Researcher: A tryptophan sits on a helix of our target, a monooxygenase from Paracoccaceae, with strands and a loop nearby.

The target sequence is: MNSPHFAGVLAKPVKAFVYAEMQVSVPFENAPWRDRNPVLKTQPGLLAKTWLSGLRTNTLGGFYAFDSVETAWAYALDVVPKTAIAVQAAPYTRVFNASQSEEANRYSNSPYFD

The starting minibinder, of 65 residues, is: SKLQQLEIKKRIQQIQLQQIYQHLEELKYSKLPKKTAKKVKKMIEKSIEKKKKEIRDTQEEIDKQ

Modelled complex:
Amino acid sequence: MNSPHFAGVLAKPVKAFVYAEMQVSVPFENAPWRDRNPVLKTQPGLLAKTWLSGLRTNTLGGFYAFDSVETAWAYALDVVPKTAIAVQAAPYTRVFNASQSEEANRYSNSPYFD
Amino acid sequence: SKLQQLEIKKRIQQIQLQQIYQHLEELKYSKLPKKTAKKVKKMIEKSIEKKKKEIRDTQEEIDKQ
């Protein structure tokens, strides 16, 4: 869910991203986003989440922007596994450095960099 | 059944543990500053021990069935 001014509206610069998806089919109509989104507003270091839904697999996923590598790893290690158990899935999770890709992303007009 | 649900949970926890070990191995190729890499390594190691405990706890529940 993006605001009209997503770029430049983040509370802090992005330092890391997390990509996570559930390794089983979880159709988006069954995604618990109404319950999860309020909790995510209090997640340490989380700047934004983009919910993802796989076209062929119905894989439920998320792309997260964090204000530090440490808060990104804390989310990936502590929170993602708990949510994956709730949907009886093994998650696939990757953590990315955002600082090293900043120039490339500004050139490409990524909304996470300004 | 409850037993089937617990066995599925345990299998998911075991897969998660394997993934955490993979994170630890991949960390040694990261280009993080040394101080940050040490912090992340400790976080991953703590997560490994926590997941091992979760698996033991689930096995104990299975044994009660």

How do they meet?

Modeller: All structures and binding effects here are computed from modelled interfaces, not measured. The binder has two helices joined by a loop. Its His23, Val40, Met43 and Ile44 surround that tryptophan, the target's Trp73.

Researcher: Does the binder variant K31G/S47A raise binding?

Modeller: It doesn't; predicted binding is about flat. Lys31, in the binder's loop, grazes target Gln100, while glycine makes a backbone hydrogen bond to it. On the second helix, serine and alanine both rest against target Leu77. The starting design remains the current lead.

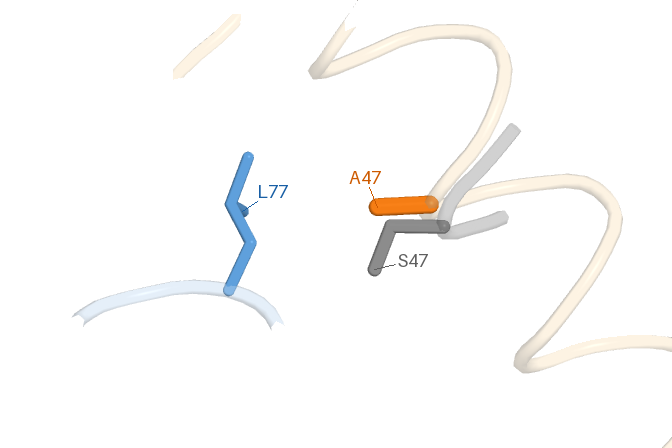
S47A beside target Leu77, with the old side chain gray, the new one orange and the target blue. In every panel, a dashed line is a polar contact in that particular model; the text goes by what most predictions agree on, which may be fewer bonds.

Researcher: What does Q22E do to binding?

Modeller: Predicted binding is essentially unaltered. Neither side chain at this first-helix position keeps a steady hold on the target, and the mutation is dropped.

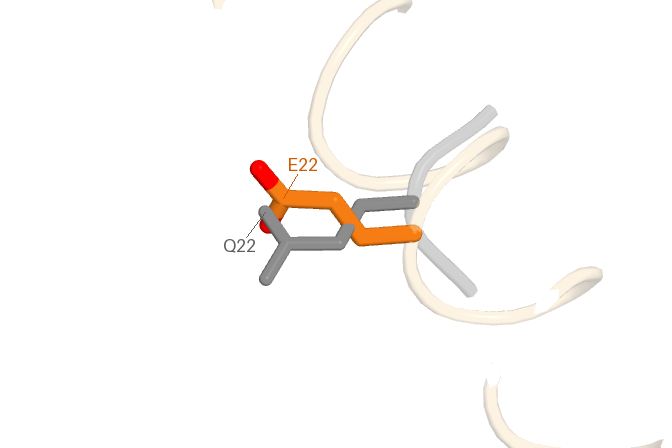
Q22E, with no target residue near enough to draw.

Researcher: Imagine the current lead with S47N/K50E. How does its affinity compare?

Modeller: Expected affinity is lower. On the second helix, Ser47 touches target Leu77 and Lys50 lies near target Lys82. Reversing that like charge looks sensible, but the variant has no reliably modelled placement, so contacts cannot explain the loss.

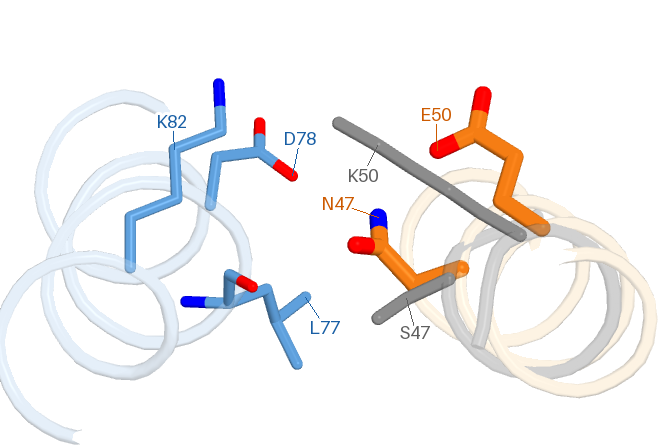
S47N/K50E with target Leu77, Asp78 and Lys82.

Researcher: Does I12V strengthen binding?

Modeller: No, it lowers predicted binding. Ile12, on the first helix, lies against target Ile85, Gln88 and Ala89. Valine, one carbon smaller, keeps only Ala89, which suggests that this patch needs the longer reach.

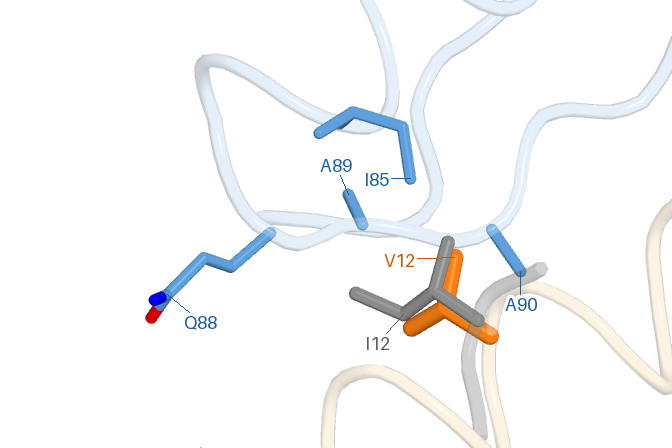
I12V with target Ile85, Gln88, Ala89 and Ala90.

Researcher: Summarise the effect of L27V/S30Q/K31G.

Modeller: Enhanced binding is predicted, and this becomes the current lead. The binder's Leu27 and Ser30 have no lasting target contacts. Val27 only brushes target Trp73, but Gln30, in the loop, lies against it and hydrogen-bonds to both it and the backbone of target Val95. The backbones of Gln30 and Gly31 also bond to target Asn97. Glutamine's longer amide side chain plausibly helps, though no variant isolates it.

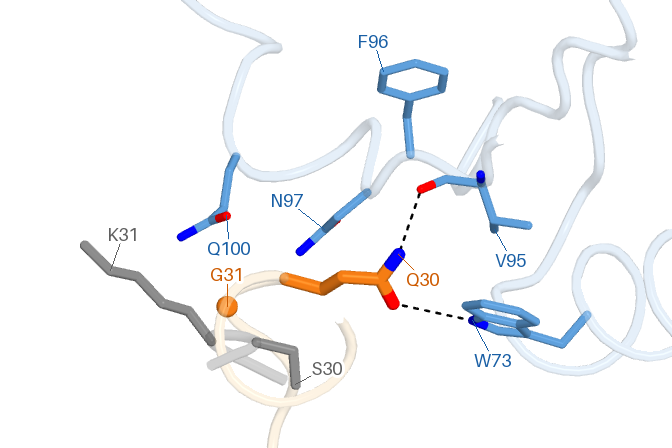
S30Q/K31G with target Trp73, Val95, Phe96, Asn97 and Gln100.

Researcher: Suppose we add Q22E/H23N. How does affinity compare?

Modeller: Computed affinity is higher, and both are carried forward. Position 22, previously unengaged, forms a salt bridge with target Arg94, while Asn23 replaces histidine against target Trp73. Binder Gln19 and Tyr29 gain hydrogen bonds to the target, although Gln30 loses Trp73. Q22E alone made little difference earlier, so any benefit from it may depend on Asn23 or the altered loop.

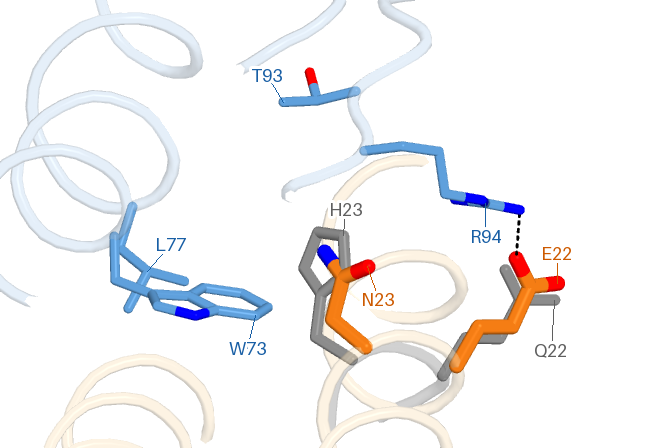
Q22E/H23N with target Trp73, Leu77, Thr93 and Arg94.

Researcher: Does I12A/N23F/G31A raise binding?

Modeller: It doesn't; predicted binding falls sharply. Phe23 reaches beyond target Trp73 to Leu77 and Thr93, but Ala12 loses the whole patch that isoleucine covers. Ala31 trades the hydrogen bond with target Asn97 for contact with Gln100. Given I12V, shortening position 12 is a likely contributor.

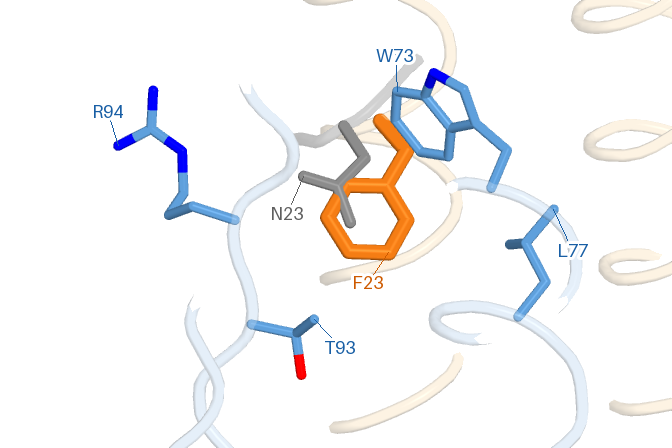
N23F with target Trp73, Leu77, Thr93 and Arg94.

Researcher: What is the consequence of Q16L?

Modeller: Predicted binding improves, so Leu16 joins the current lead. Glutamine at this first-helix position sits against target Pro81 and Pro91, hydrogen-bonding to the Pro81 backbone. Leucine gives up that bond but keeps both prolines, and binder Ile12 gains target Ala84. Nonpolar proline rings probably suit a hydrocarbon better than an amide, which must shed water to be buried.

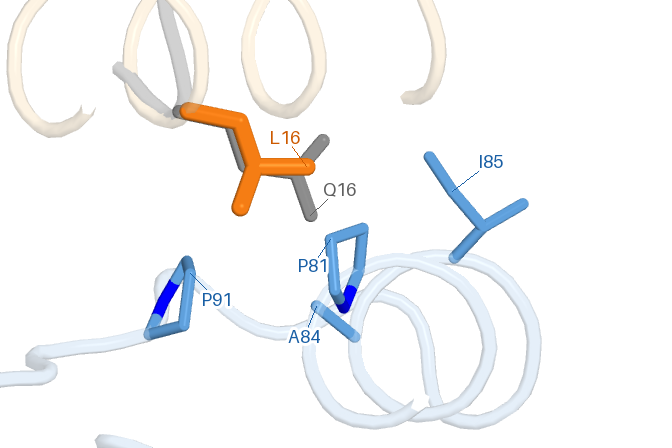
Q16L with target Pro81, Ala84, Ile85 and Pro91.

Researcher: How would a version differing only by E22Y/M43G compare?

Modeller: Its expected affinity is far lower. Tyr22 touches target Arg94 but cannot keep the salt bridge. Met43, on the second helix, covers target Trp73 and Ala74, whereas glycine merely skims Leu77 and may also loosen the helix. Either mutation could be responsible.

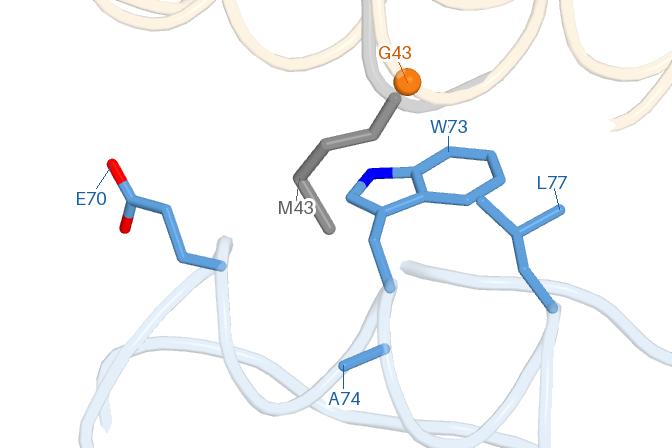
M43G with target Glu70, Trp73, Ala74 and Leu77.

Researcher: Does Q19F/E22R increase binding?

Modeller: No, modelled binding drops steeply. Gln19, on the first helix, hydrogen-bonds to the backbone of target Pro91 and Thr93. Phenylalanine's side chain cannot, and leans on target Tyr92 instead. Arg22 puts a positive charge beside target Arg94. Both plausibly hurt, even though binder Glu26 takes over the salt bridge.

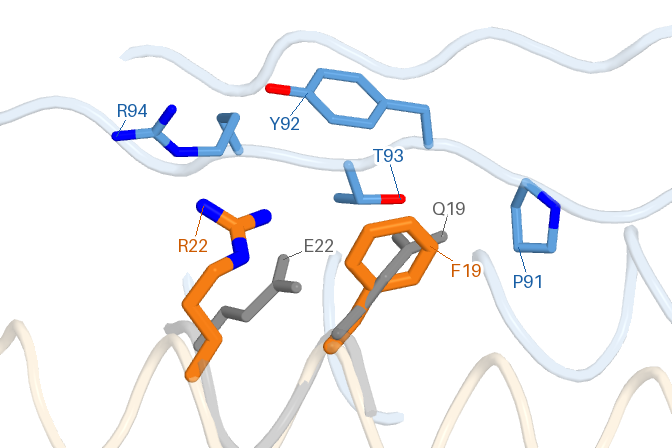
Q19F/E22R with target Pro91, Tyr92, Thr93 and Arg94.

Researcher: Sum up I20N/N23D/E45K.

Modeller: Stronger binding is predicted, making this the current lead. Asn20 has much less contact with target Leu77 than isoleucine, Asp23 stays against target Trp73, and position 45, on the second helix, remains unengaged. In the loop, Gln30 recovers Trp73 and Gly31 bonds to target Asn97 again, while binder Ile12, Gln19 and Tyr29 lose some contacts. The gain may come from how the loop settles, but the mutated residues' own contacts don't explain it.

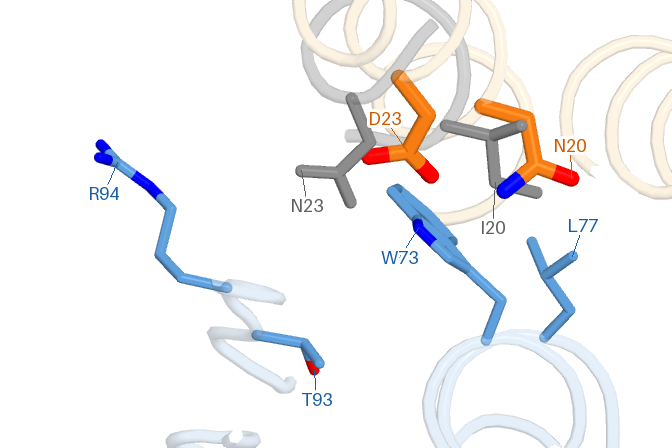
I20N/N23D with target Trp73, Leu77, Thr93 and Arg94.

Researcher: Picture the current lead with I15V/E49K. Where does its affinity stand?

Modeller: Predicted affinity is comparable, so neither is kept. On the first helix, isoleucine and valine both just graze target Ala90. Position 49, on the second, finds no steady partner with either charge.

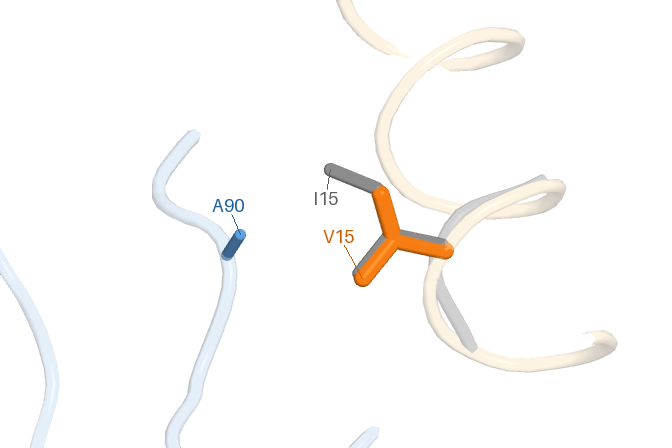
I15V with target Ala90.

Researcher: Does T36V raise binding?

Modeller: It doesn't; computed binding is about level, and Thr36 stays. These similarly shaped side chains both meet target Val69 from the second helix, so the hydroxyl seems to matter little.

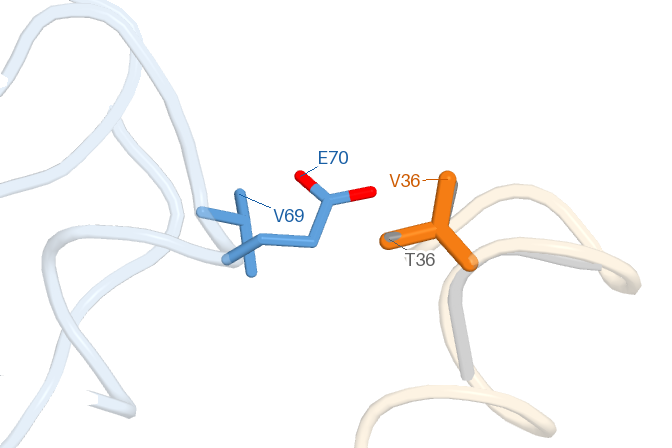
T36V with target Val69 and Glu70.

Researcher: What follows from K38E?

Modeller: Binding is predicted to be much the same. This second-helix position has no persistent target contact before or after the charge reversal, and lysine is retained.

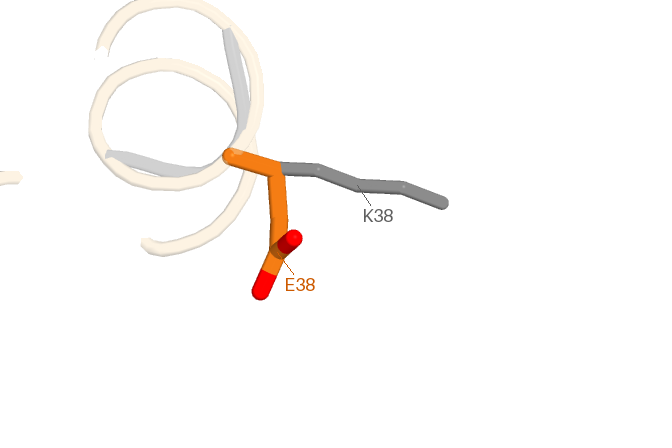
K38E, with no target residue close enough to show.

Researcher: Imagine L32K/I44M as the only difference. How does affinity compare?

Modeller: Predicted affinity is far lower. Met44 preserves isoleucine's contacts from the second helix to target Trp73 and Leu77. In the loop, however, Lys32 loses leucine's hold on target Val69 and Asn97, and binder Gln30 lets go of Trp73. Putting a charge at a hydrophobic anchor is the likelier cause, though it isn't tested alone.

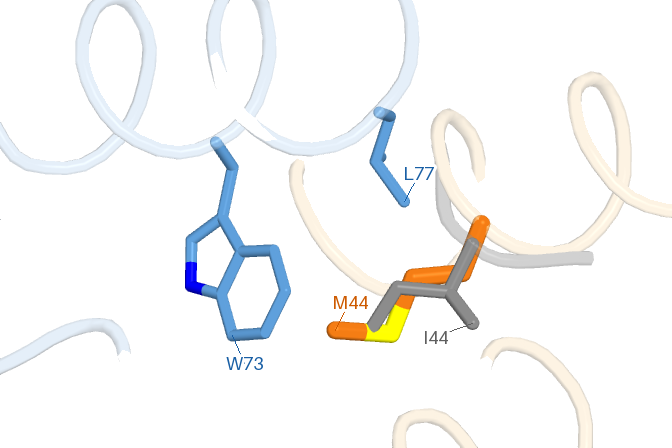
I44M with target Trp73 and Leu77.

Researcher: Does Q5E/D23N/T36V improve binding?

Modeller: No, predicted binding is roughly unchanged, and the current lead stands. Position 5, on the first helix, still skims target Gln88, while positions 23 and 36 keep target Trp73 and Val69 respectively. This hints that the charge on Asp23 is dispensable.

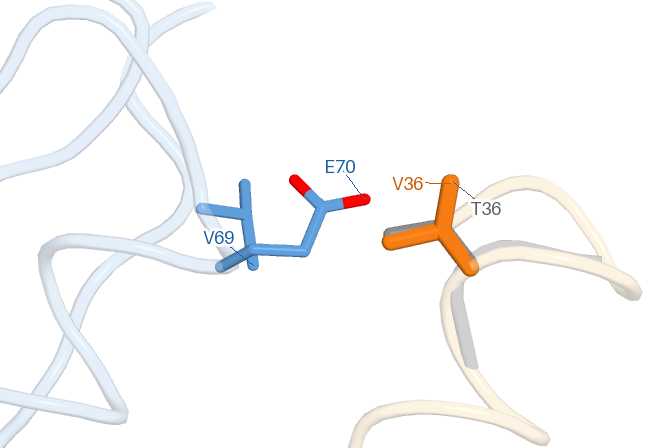
T36V with target Val69 and Glu70.

Researcher: Which design is best overall?

Modeller: The one carrying Q16L/I20N/Q22E/H23D/L27V/S30Q/K31G/E45K. It is predicted to bind far better than the start, with a confidently modelled interface.

Its sequence is: SKLQQLEIKKRIQQILLQQNYEDLEEVKYQGLPKKTAKKVKKMIKKSIEKKKKEIRDTQEEIDKQ

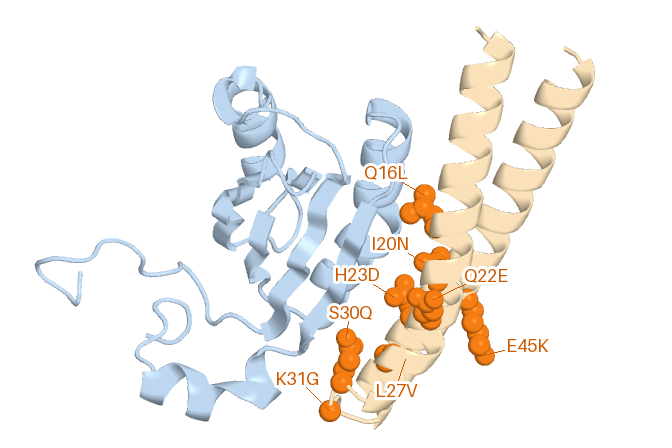
The final complex, with the target pale blue, the binder pale orange and side chains that differ from the start as orange spheres.

Researcher: What does this target want from a binder?

Modeller: The predictions favor hydrophobic side chains with enough reach. On the first helix, Ile12 covers target Ala84, Gln88 and Ala89, and Leu16 meets target Pro81 and Pro91; single mutations support both choices. Met43 and Ile44 cover target Trp73 and Leu77, and Leu32 rests on target Val69, though that evidence comes from combined mutations.

They also favor polar groups with partners: Gln19 for the target's backbone at Pro91, and Gln30 with Gly31 for its Trp73, Val95 and Asn97. Aspartate or asparagine suits binder position 23, and glutamate at 22 may help near target Arg94. They argue against shrinking binder positions 12 or 43, putting an aromatic ring at 19, or placing a positive charge at 22 or 32.